Biochemist: This site on the target, a bacterial DUF3793 family protein, mixes greasy side chains with polar groups. How does a binder bury the former while satisfying the latter?

The target is MSTCCLNELLIRYSAPTLAGIKTGNLFAVTKRLDKNLKKSIAQFNFQANQKNIRLIPIKCQANRTLLYIYRPKFLEQDFRCKTCKYFLGNLGYPVEKASACLREYISRLSKSHEFLHEIGFFLGYPAEDVIGFIKRGPKEAKCNATWLVYSDVTRAQHTAKTYKTCSKIYYTNWQKGRSIESLTVPI

Our starting minibinder is MDKKLEKILEALGGKNSENSEEKKEAIKKAREYAEILYEKNLITEEELNMIKSMAYAALMGMHNGPEDLAEYLSELKEKKEKEKKESR

Modelled complex:
Amino acid sequence: MSTCCLNELLIRYSAPTLAGIKTGNLFAVTKRLDKNLKKSIAQFNFQANQKNIRLIPIKCQANRTLLYIYRPKFLEQDFRCKTCKYFLGNLGYPVEKASACLREYISRLSKSHEFLHEIGFFLGYPAEDVIGFIKRGPKEAKCNATWLVYSDVTRAQHTAKTYKTCSKIYYTNWQKGRSIESLTVPI
Amino acid sequence: MDKKLEKILEALGGKNSENSEEKKEAIKKAREYAEILYEKNLITEEELNMIKSMAYAALMGMHNGPEDLAEYLSELKEKKEKEKKESR
């Protein structure tokens, strides 16, 4: 039962990453949703170990575990962006390696009472939109397309529609009995 | 139970899983409501900080952020009602 609960949450909340069209997704799991979460995470990572996808807990608080699922190769590609490197470098991140930046983010998050704004760089959102949210705040967003958009609204709306369609297809296949293994696309 | 809280919970945890302007507004109202509860000594500073952190996460694109915030608020309401019962 506990493994089944996490797998459904992965389908509901991370289908674009499972499908190999998004860098990462983030969602929370409570004890009610998965009593044996450590085992469930290990089982997912075991079946996915050669598919270029990783599932890790990044914060545990108030009976909740914040889970990050991502594609390491896509994260490395995203972190080649000079705008991303410049912004994170000015915050003191070790921008030469995406994995080092991820470890640094998790370390900072573990010490903070507040959620850290730079998470958007790890989810595959456009750097301009991530920076826009951090510098200008939510009131100045042009629209909401799963993330707050400050740059190209048309492109963002198209991307959001693609993610929504992916999630609908994934959930339908899950309900028809497709396994998480068959739905986790190897990259 | 506070009807303001019920409206906030419905807007956060509705069947529509899209991030919408209604959910954005409900997130802001949840934070404001939590600040009022803290000023009245009805929640702890730790509980206030948790609500503020979850509100930020929801605005920054956590997929189940609004639903998770709604669940936390419901759990907190139940916790406080239980504590009130036991203290009497």

Structural biologist: The starting design has no reliable pose to tell us. All structures and binding changes here are computed, not measured.

Biochemist: The first trial puts valine in place of binder Ala57, leucine in place of Tyr72 and glutamine in place of Glu75, all helical. Tell me if that compromises binding.

Structural biologist: Yes, predicted binding suffers. With neither design convincingly docked, contacts cannot explain why.

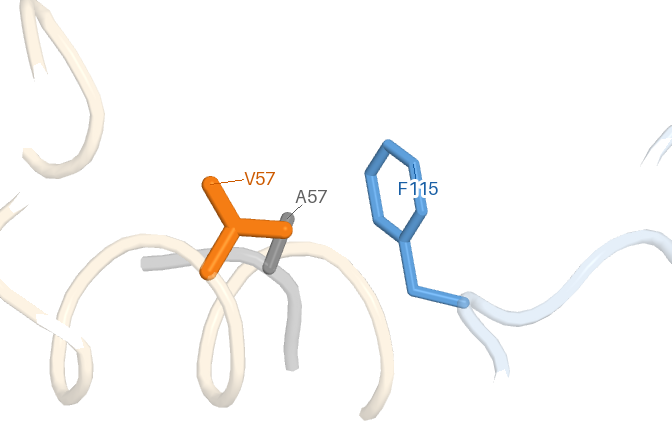
Valine in place of Ala57 near target Phe115, with the old side chain gray, the new orange and target residues blue. Throughout, dashed lines are the polar contacts of just the one model drawn; the discussion ignores those that don't recur across predictions.

Biochemist: Do glycine in place of loop Ser20 and, in the helices, serine in place of Leu59, arginine in place of Glu71 and methionine in place of Glu75 strengthen binding?

Structural biologist: No, modelled binding weakens, again without a trustworthy pose. The starting design remains the current lead.

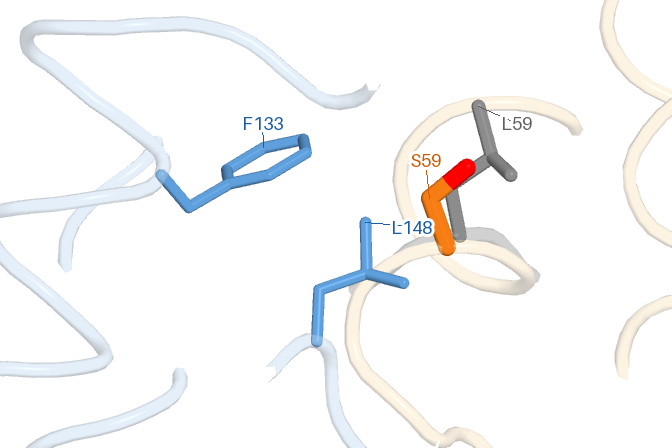
Serine in place of Leu59, with target Phe133 and Leu148.

Biochemist: With glutamate in place of loop His63, how does the binder compare?

Structural biologist: It is predicted to bind far better and becomes the current lead. A pose emerges, with Glu63 against target Tyr13, hydrogen-bonding to Asn25 and pairing backbones with Leu26. Glutamate probably fits this polar spot better than histidine's ring.

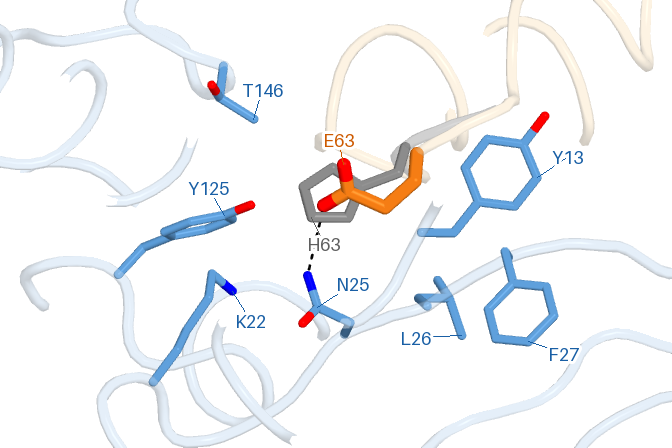
Glutamate in place of His63, with target Tyr13, Asn25 and Leu26.

Biochemist: Next come arginine in place of Lys24, leucine in place of Ala57 and proline in place of Met60. Lys24 hydrogen-bonds to target Pro138's backbone, Ala57 meets Phe115, and Met60 contacts His117, Ile119 and Phe133. Is affinity lost?

Structural biologist: Yes, predicted affinity plummets, and the pose becomes uncertain. Proline may distort the loop while sacrificing methionine's packing, though no mutation is isolated.

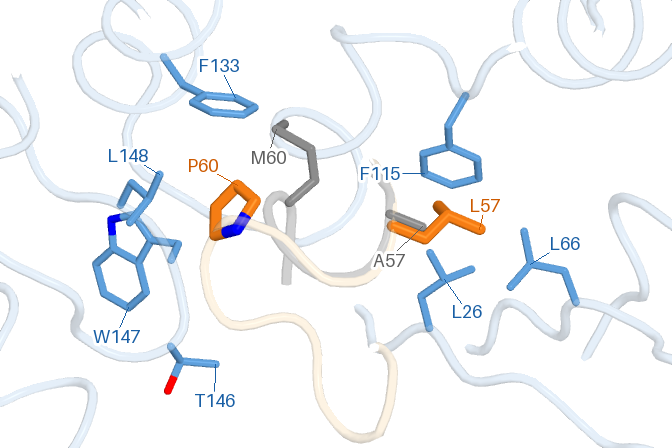
Proline in place of Met60 and leucine in place of Ala57, overlaid on the earlier pose, with target Phe115 and Phe133.

Biochemist: Take phenylalanine in place of Ala57, beside target Phe115, and serine in place of Glu63, beside Tyr13, Asn25 and Leu26. Is binding compromised?

Structural biologist: No, it is a predicted improvement, and both carry forward. Phe57 reaches target Leu26, Leu66, Phe115 and Ile119, plausibly filling hydrophobic space that alanine leaves empty. Ser63 keeps glutamate's partners and adds hydrogen bonds to the Tyr13 and Leu26 backbones, so either could help.

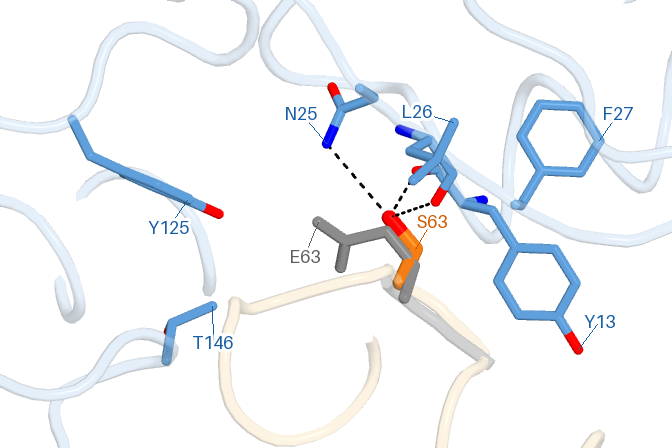
Serine in place of Glu63, with target Tyr13, Asn25 and Leu26.

Biochemist: Now aspartate goes in place of Ser20, Tyr56 and Glu71, and leucine in place of Asn64. Ser20 grazes target Asn144, Tyr56 contacts His117, and Glu71 salt-bridges Arg32. Asn64 lies against Tyr13 and Phe27, hydrogen-bonding to Ala28's backbone. Tighter or looser?

Structural biologist: Much looser, the model predicts, with no dependable pose. Leucine's side chain cannot hydrogen-bond and aspartate lacks tyrosine's ring, and either might matter.

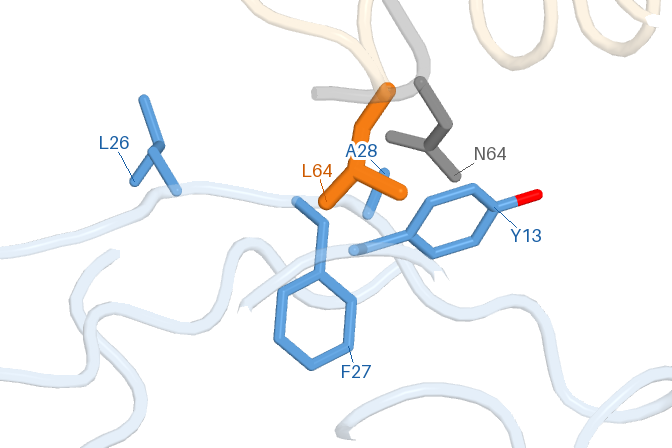
Leucine in place of Asn64, overlaid on the earlier pose, with target Tyr13, Phe27 and Ala28.

Biochemist: Consider glutamine in place of Glu46, lysine in place of both Ser53 and Phe57, and aspartate in place of Ser63. Glu46 has no steady partner, Ser53 brushes target Phe115, and Phe57 and Ser63 hold the contacts just described. Tell me if binding suffers.

Structural biologist: It does, severely in the prediction, and docking becomes unreliable. I suspect lysine's charge in Phe57's greasy surroundings, without excluding the others.

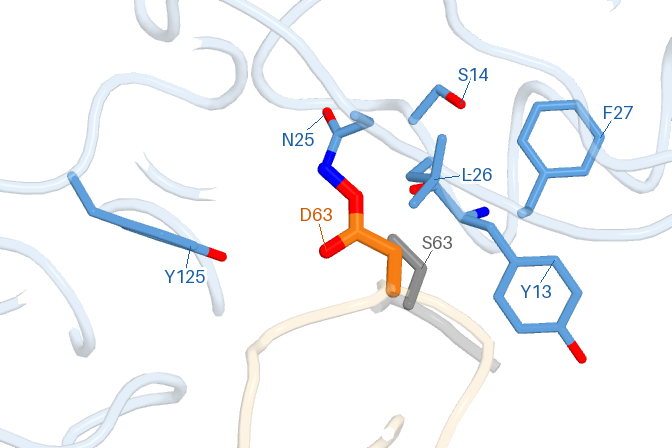
Aspartate in place of Ser63, with target Tyr13, Asn25 and Leu26.

Biochemist: Try leucine in place of Asn19 and aspartate in place of Tyr38, neither steadily touching the target, plus glutamate in place of Ser63, beside target Tyr13, Asn25 and Leu26. Does binding strengthen?

Structural biologist: Yes, computed binding strengthens, making this the current lead. Leu19 rests on target Asn144, Glu63 keeps serine's partners with fewer hydrogen bonds, and Asp38 makes no lasting contact. Binder Glu18 now pairs backbones with Asn144, and Glu10 salt-bridges Lys139, while some other contacts lapse. A better-seated loop around Leu19 may explain the gain.

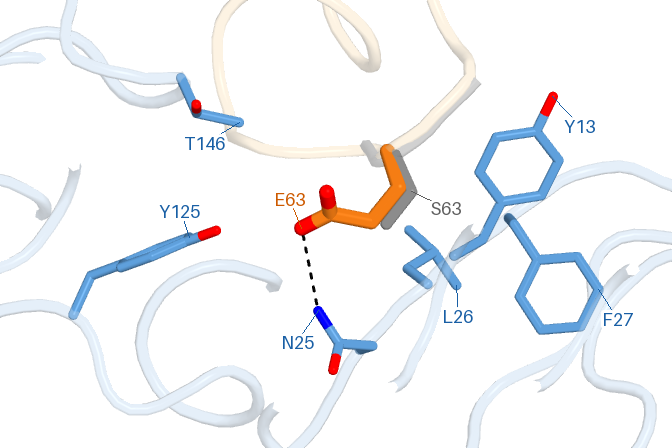
Glutamate in place of Ser63, with target Tyr13, Asn25 and Leu26.

Biochemist: Next are tyrosine in place of Glu10, aspartate in place of Phe57, and asparagine in place of Met60 and Met62. Glu10 pairs with target Lys139, Phe57 contacts Leu26, Leu66 and Phe115, Met60 covers Ile119, Gly120 and Phe133, and Met62 spans Leu26, Phe27, Ala28 and Leu66. How does this compare?

Structural biologist: Predicted binding is far worse, with no credible pose. Polar replacements probably cannot sustain that hydrophobic packing.

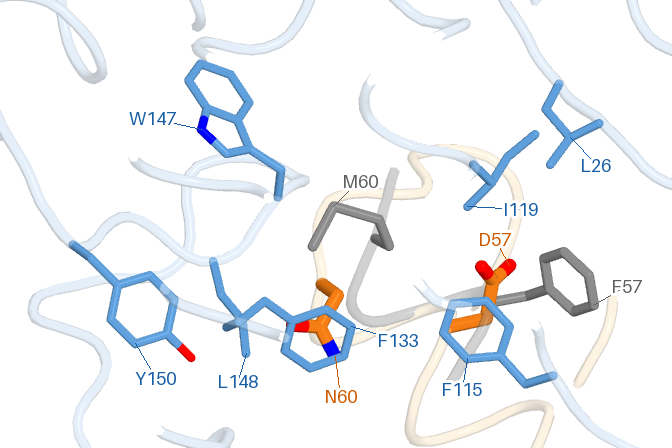
Aspartate in place of Phe57 and asparagine in place of Met60, overlaid on the earlier pose, with target Phe115, Ile119 and Phe133.

Biochemist: Suppose asparagine goes in place of Glu18, methionine in place of Phe57 and serine in place of Gly61. Glu18 engages target Asn144, Ala145 and Gln157, Phe57 sits in its hydrophobic patch, and Gly61 pairs backbones with Thr146. Does affinity drop?

Structural biologist: Yes, predicted affinity falls. Asn18 only skims the target, Met57 keeps Leu66 and Phe115 but misses Leu26, and Ser61 touches Ile119 instead of bonding to Thr146. Binder Leu59 also loses its backbone pairing with target Leu148, suggesting that the loop needs glycine's flexibility, though the mutations are confounded.

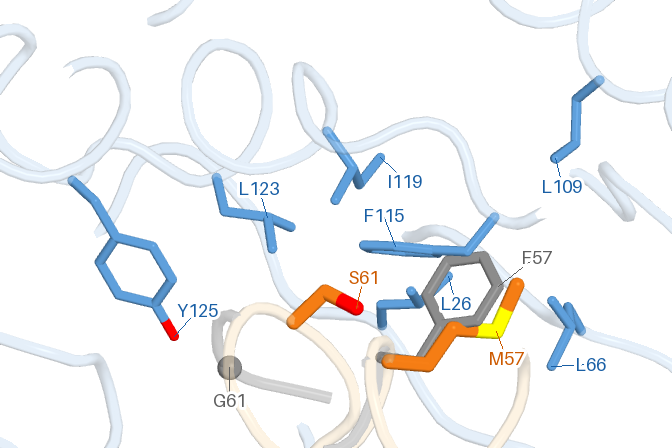
Methionine in place of Phe57 and serine in place of Gly61, with target Leu26, Leu66, Phe115 and Ile119.

Biochemist: Helical Asp68 lies against target Ala28 and salt-bridges Arg64. Does tyrosine in place of Asp68 compromise binding?

Structural biologist: Yes, the model expects weaker binding. Tyrosine touches both residues but cannot form the salt bridge, so the charge probably matters. Binder Glu18 also shifts from target Asn144 and Gln157 to Lys164.

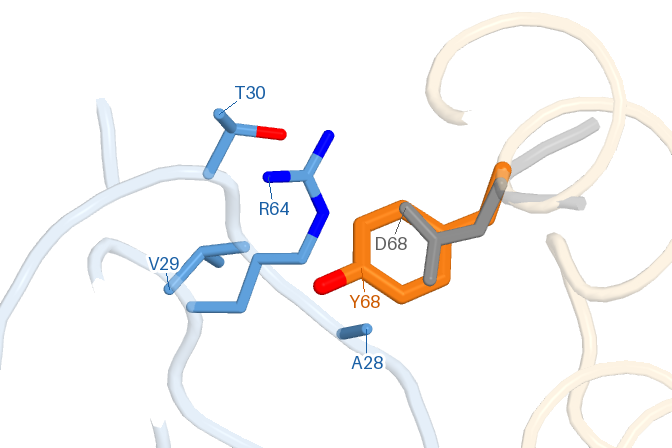
Tyrosine in place of Asp68, with target Ala28 and Arg64.

Biochemist: Take valine in place of Ala11, which touches target Pro138, aspartate in place of Phe57, in the hydrophobic patch, and glutamate in place of Gly61, which bonds to Thr146. Tighter or looser?

Structural biologist: Far looser by prediction, with no settled pose. Burying acidic groups beside target Phe115 and Ile119 is probably costly.

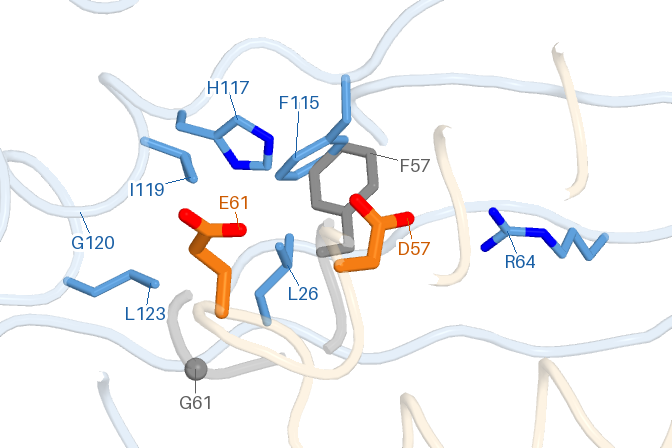
Glutamate in place of Gly61 and aspartate in place of Phe57, with target Leu26, Phe115 and Ile119.

Biochemist: Now for glutamate in place of Lys4, phenylalanine in place of Glu18, alanine in place of Ile27 and valine in place of Glu71. Lys4 and Ile27 lack steady partners, Glu18 engages target Asn144, Ala145 and Gln157, and Glu71 hydrogen-bonds to Thr30. Tell me if binding is compromised.

Structural biologist: It isn't; predicted binding strengthens, and this becomes the current lead. Phe18 covers target Cys143, Ala145 and Gln157 while retaining the backbone pairing with Asn144, which binder Asn16 joins. Glu4 and Ala27 stay out of contact, Val71 grazes target Arg64, and Glu10's salt bridge disappears. The ring's packing is the likeliest contributor, though not tested alone.

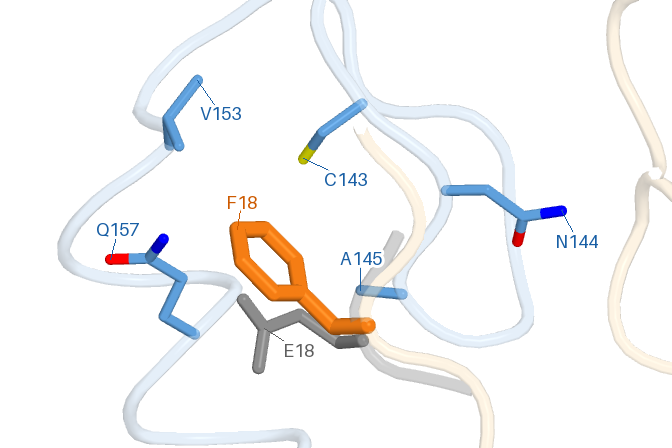
Phenylalanine in place of Glu18, with target Cys143, Asn144, Ala145 and Gln157.

Biochemist: Lys7 just brushes target Pro138, while Glu78 and Glu81 have no regular partners. Do glutamate in place of Lys7, lysine in place of Glu78 and isoleucine in place of Glu81 strengthen binding?

Structural biologist: No, predicted binding stays about the same, so the current lead stands. Glu7 touches target Lys139 without a salt bridge, and the others remain unengaged. These positions seem peripheral.

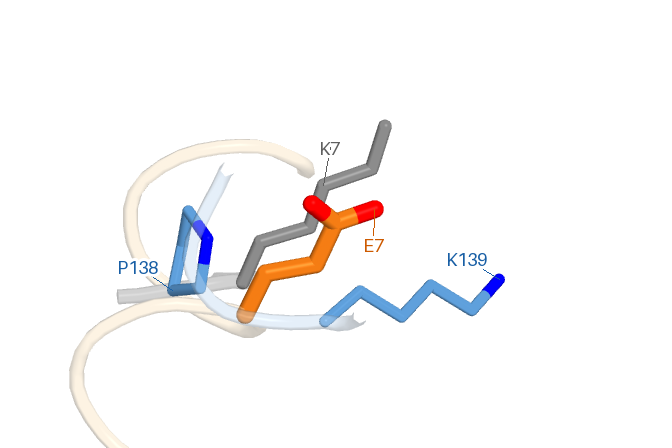
Glutamate in place of Lys7, with target Pro138 and Lys139.

Biochemist: With glutamate in place of Val71, which skims target Arg64, how does the binder compare?

Structural biologist: It is expected to bind comparably, and valine stays. Glu71 only grazes target Thr30 and Arg64, so valine probably contributed little to the earlier gain.

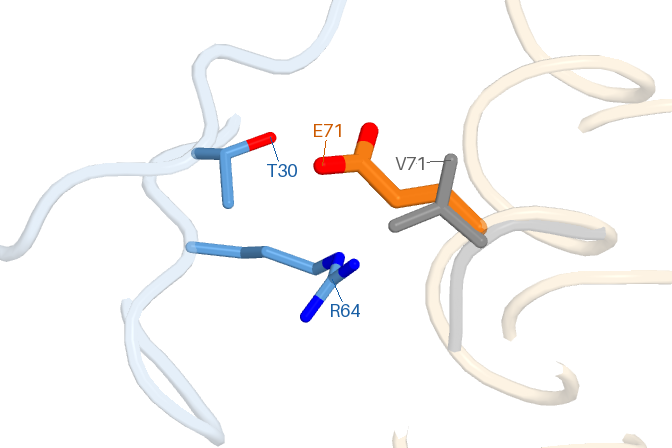
Glutamate in place of Val71, with target Thr30 and Arg64.

Biochemist: Which design is best overall?

Structural biologist: The current lead, with a confidently modelled interface and far better predicted binding than the start. It carries the mutations to Glu4, Phe18, Leu19, Ala27, Asp38, Phe57, Glu63 and Val71.

Its sequence is MDKELEKILEALGGKNSFLSEEKKEAAKKAREYAEILDEKNLITEEELNMIKSMAYFALMGMENGPEDLAVYLSELKEKKEKEKKESR

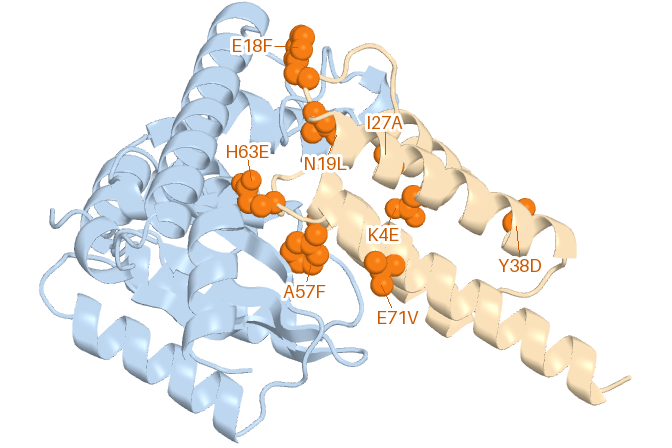
The final complex, with the target pale blue, the binder pale orange and side chains differing from the start as orange spheres.

Biochemist: What does this target want from a binder?

Structural biologist: The predictions favor a hydrophobic center, with binder Phe57 against target Leu26, Leu66, Leu109, Phe115 and Ile119, flanked by Tyr56, Leu59, Met60 and Met62. They favor backbone pairing from binder Leu59 and Gly61 to target Leu148 and Thr146, glutamate or serine at 63 for target Asn25, and asparagine at 64 for Ala28's backbone. Binder Asp68 supplies the charge for target Arg64, while Phe18 and Leu19 cover the loop around target Asn144.

They disfavor histidine at binder position 63 and tyrosine at 68. Less certainly, since these came in combinations, they argue against charge at 57, proline or polar residues among the methionines, and any side chain at 61.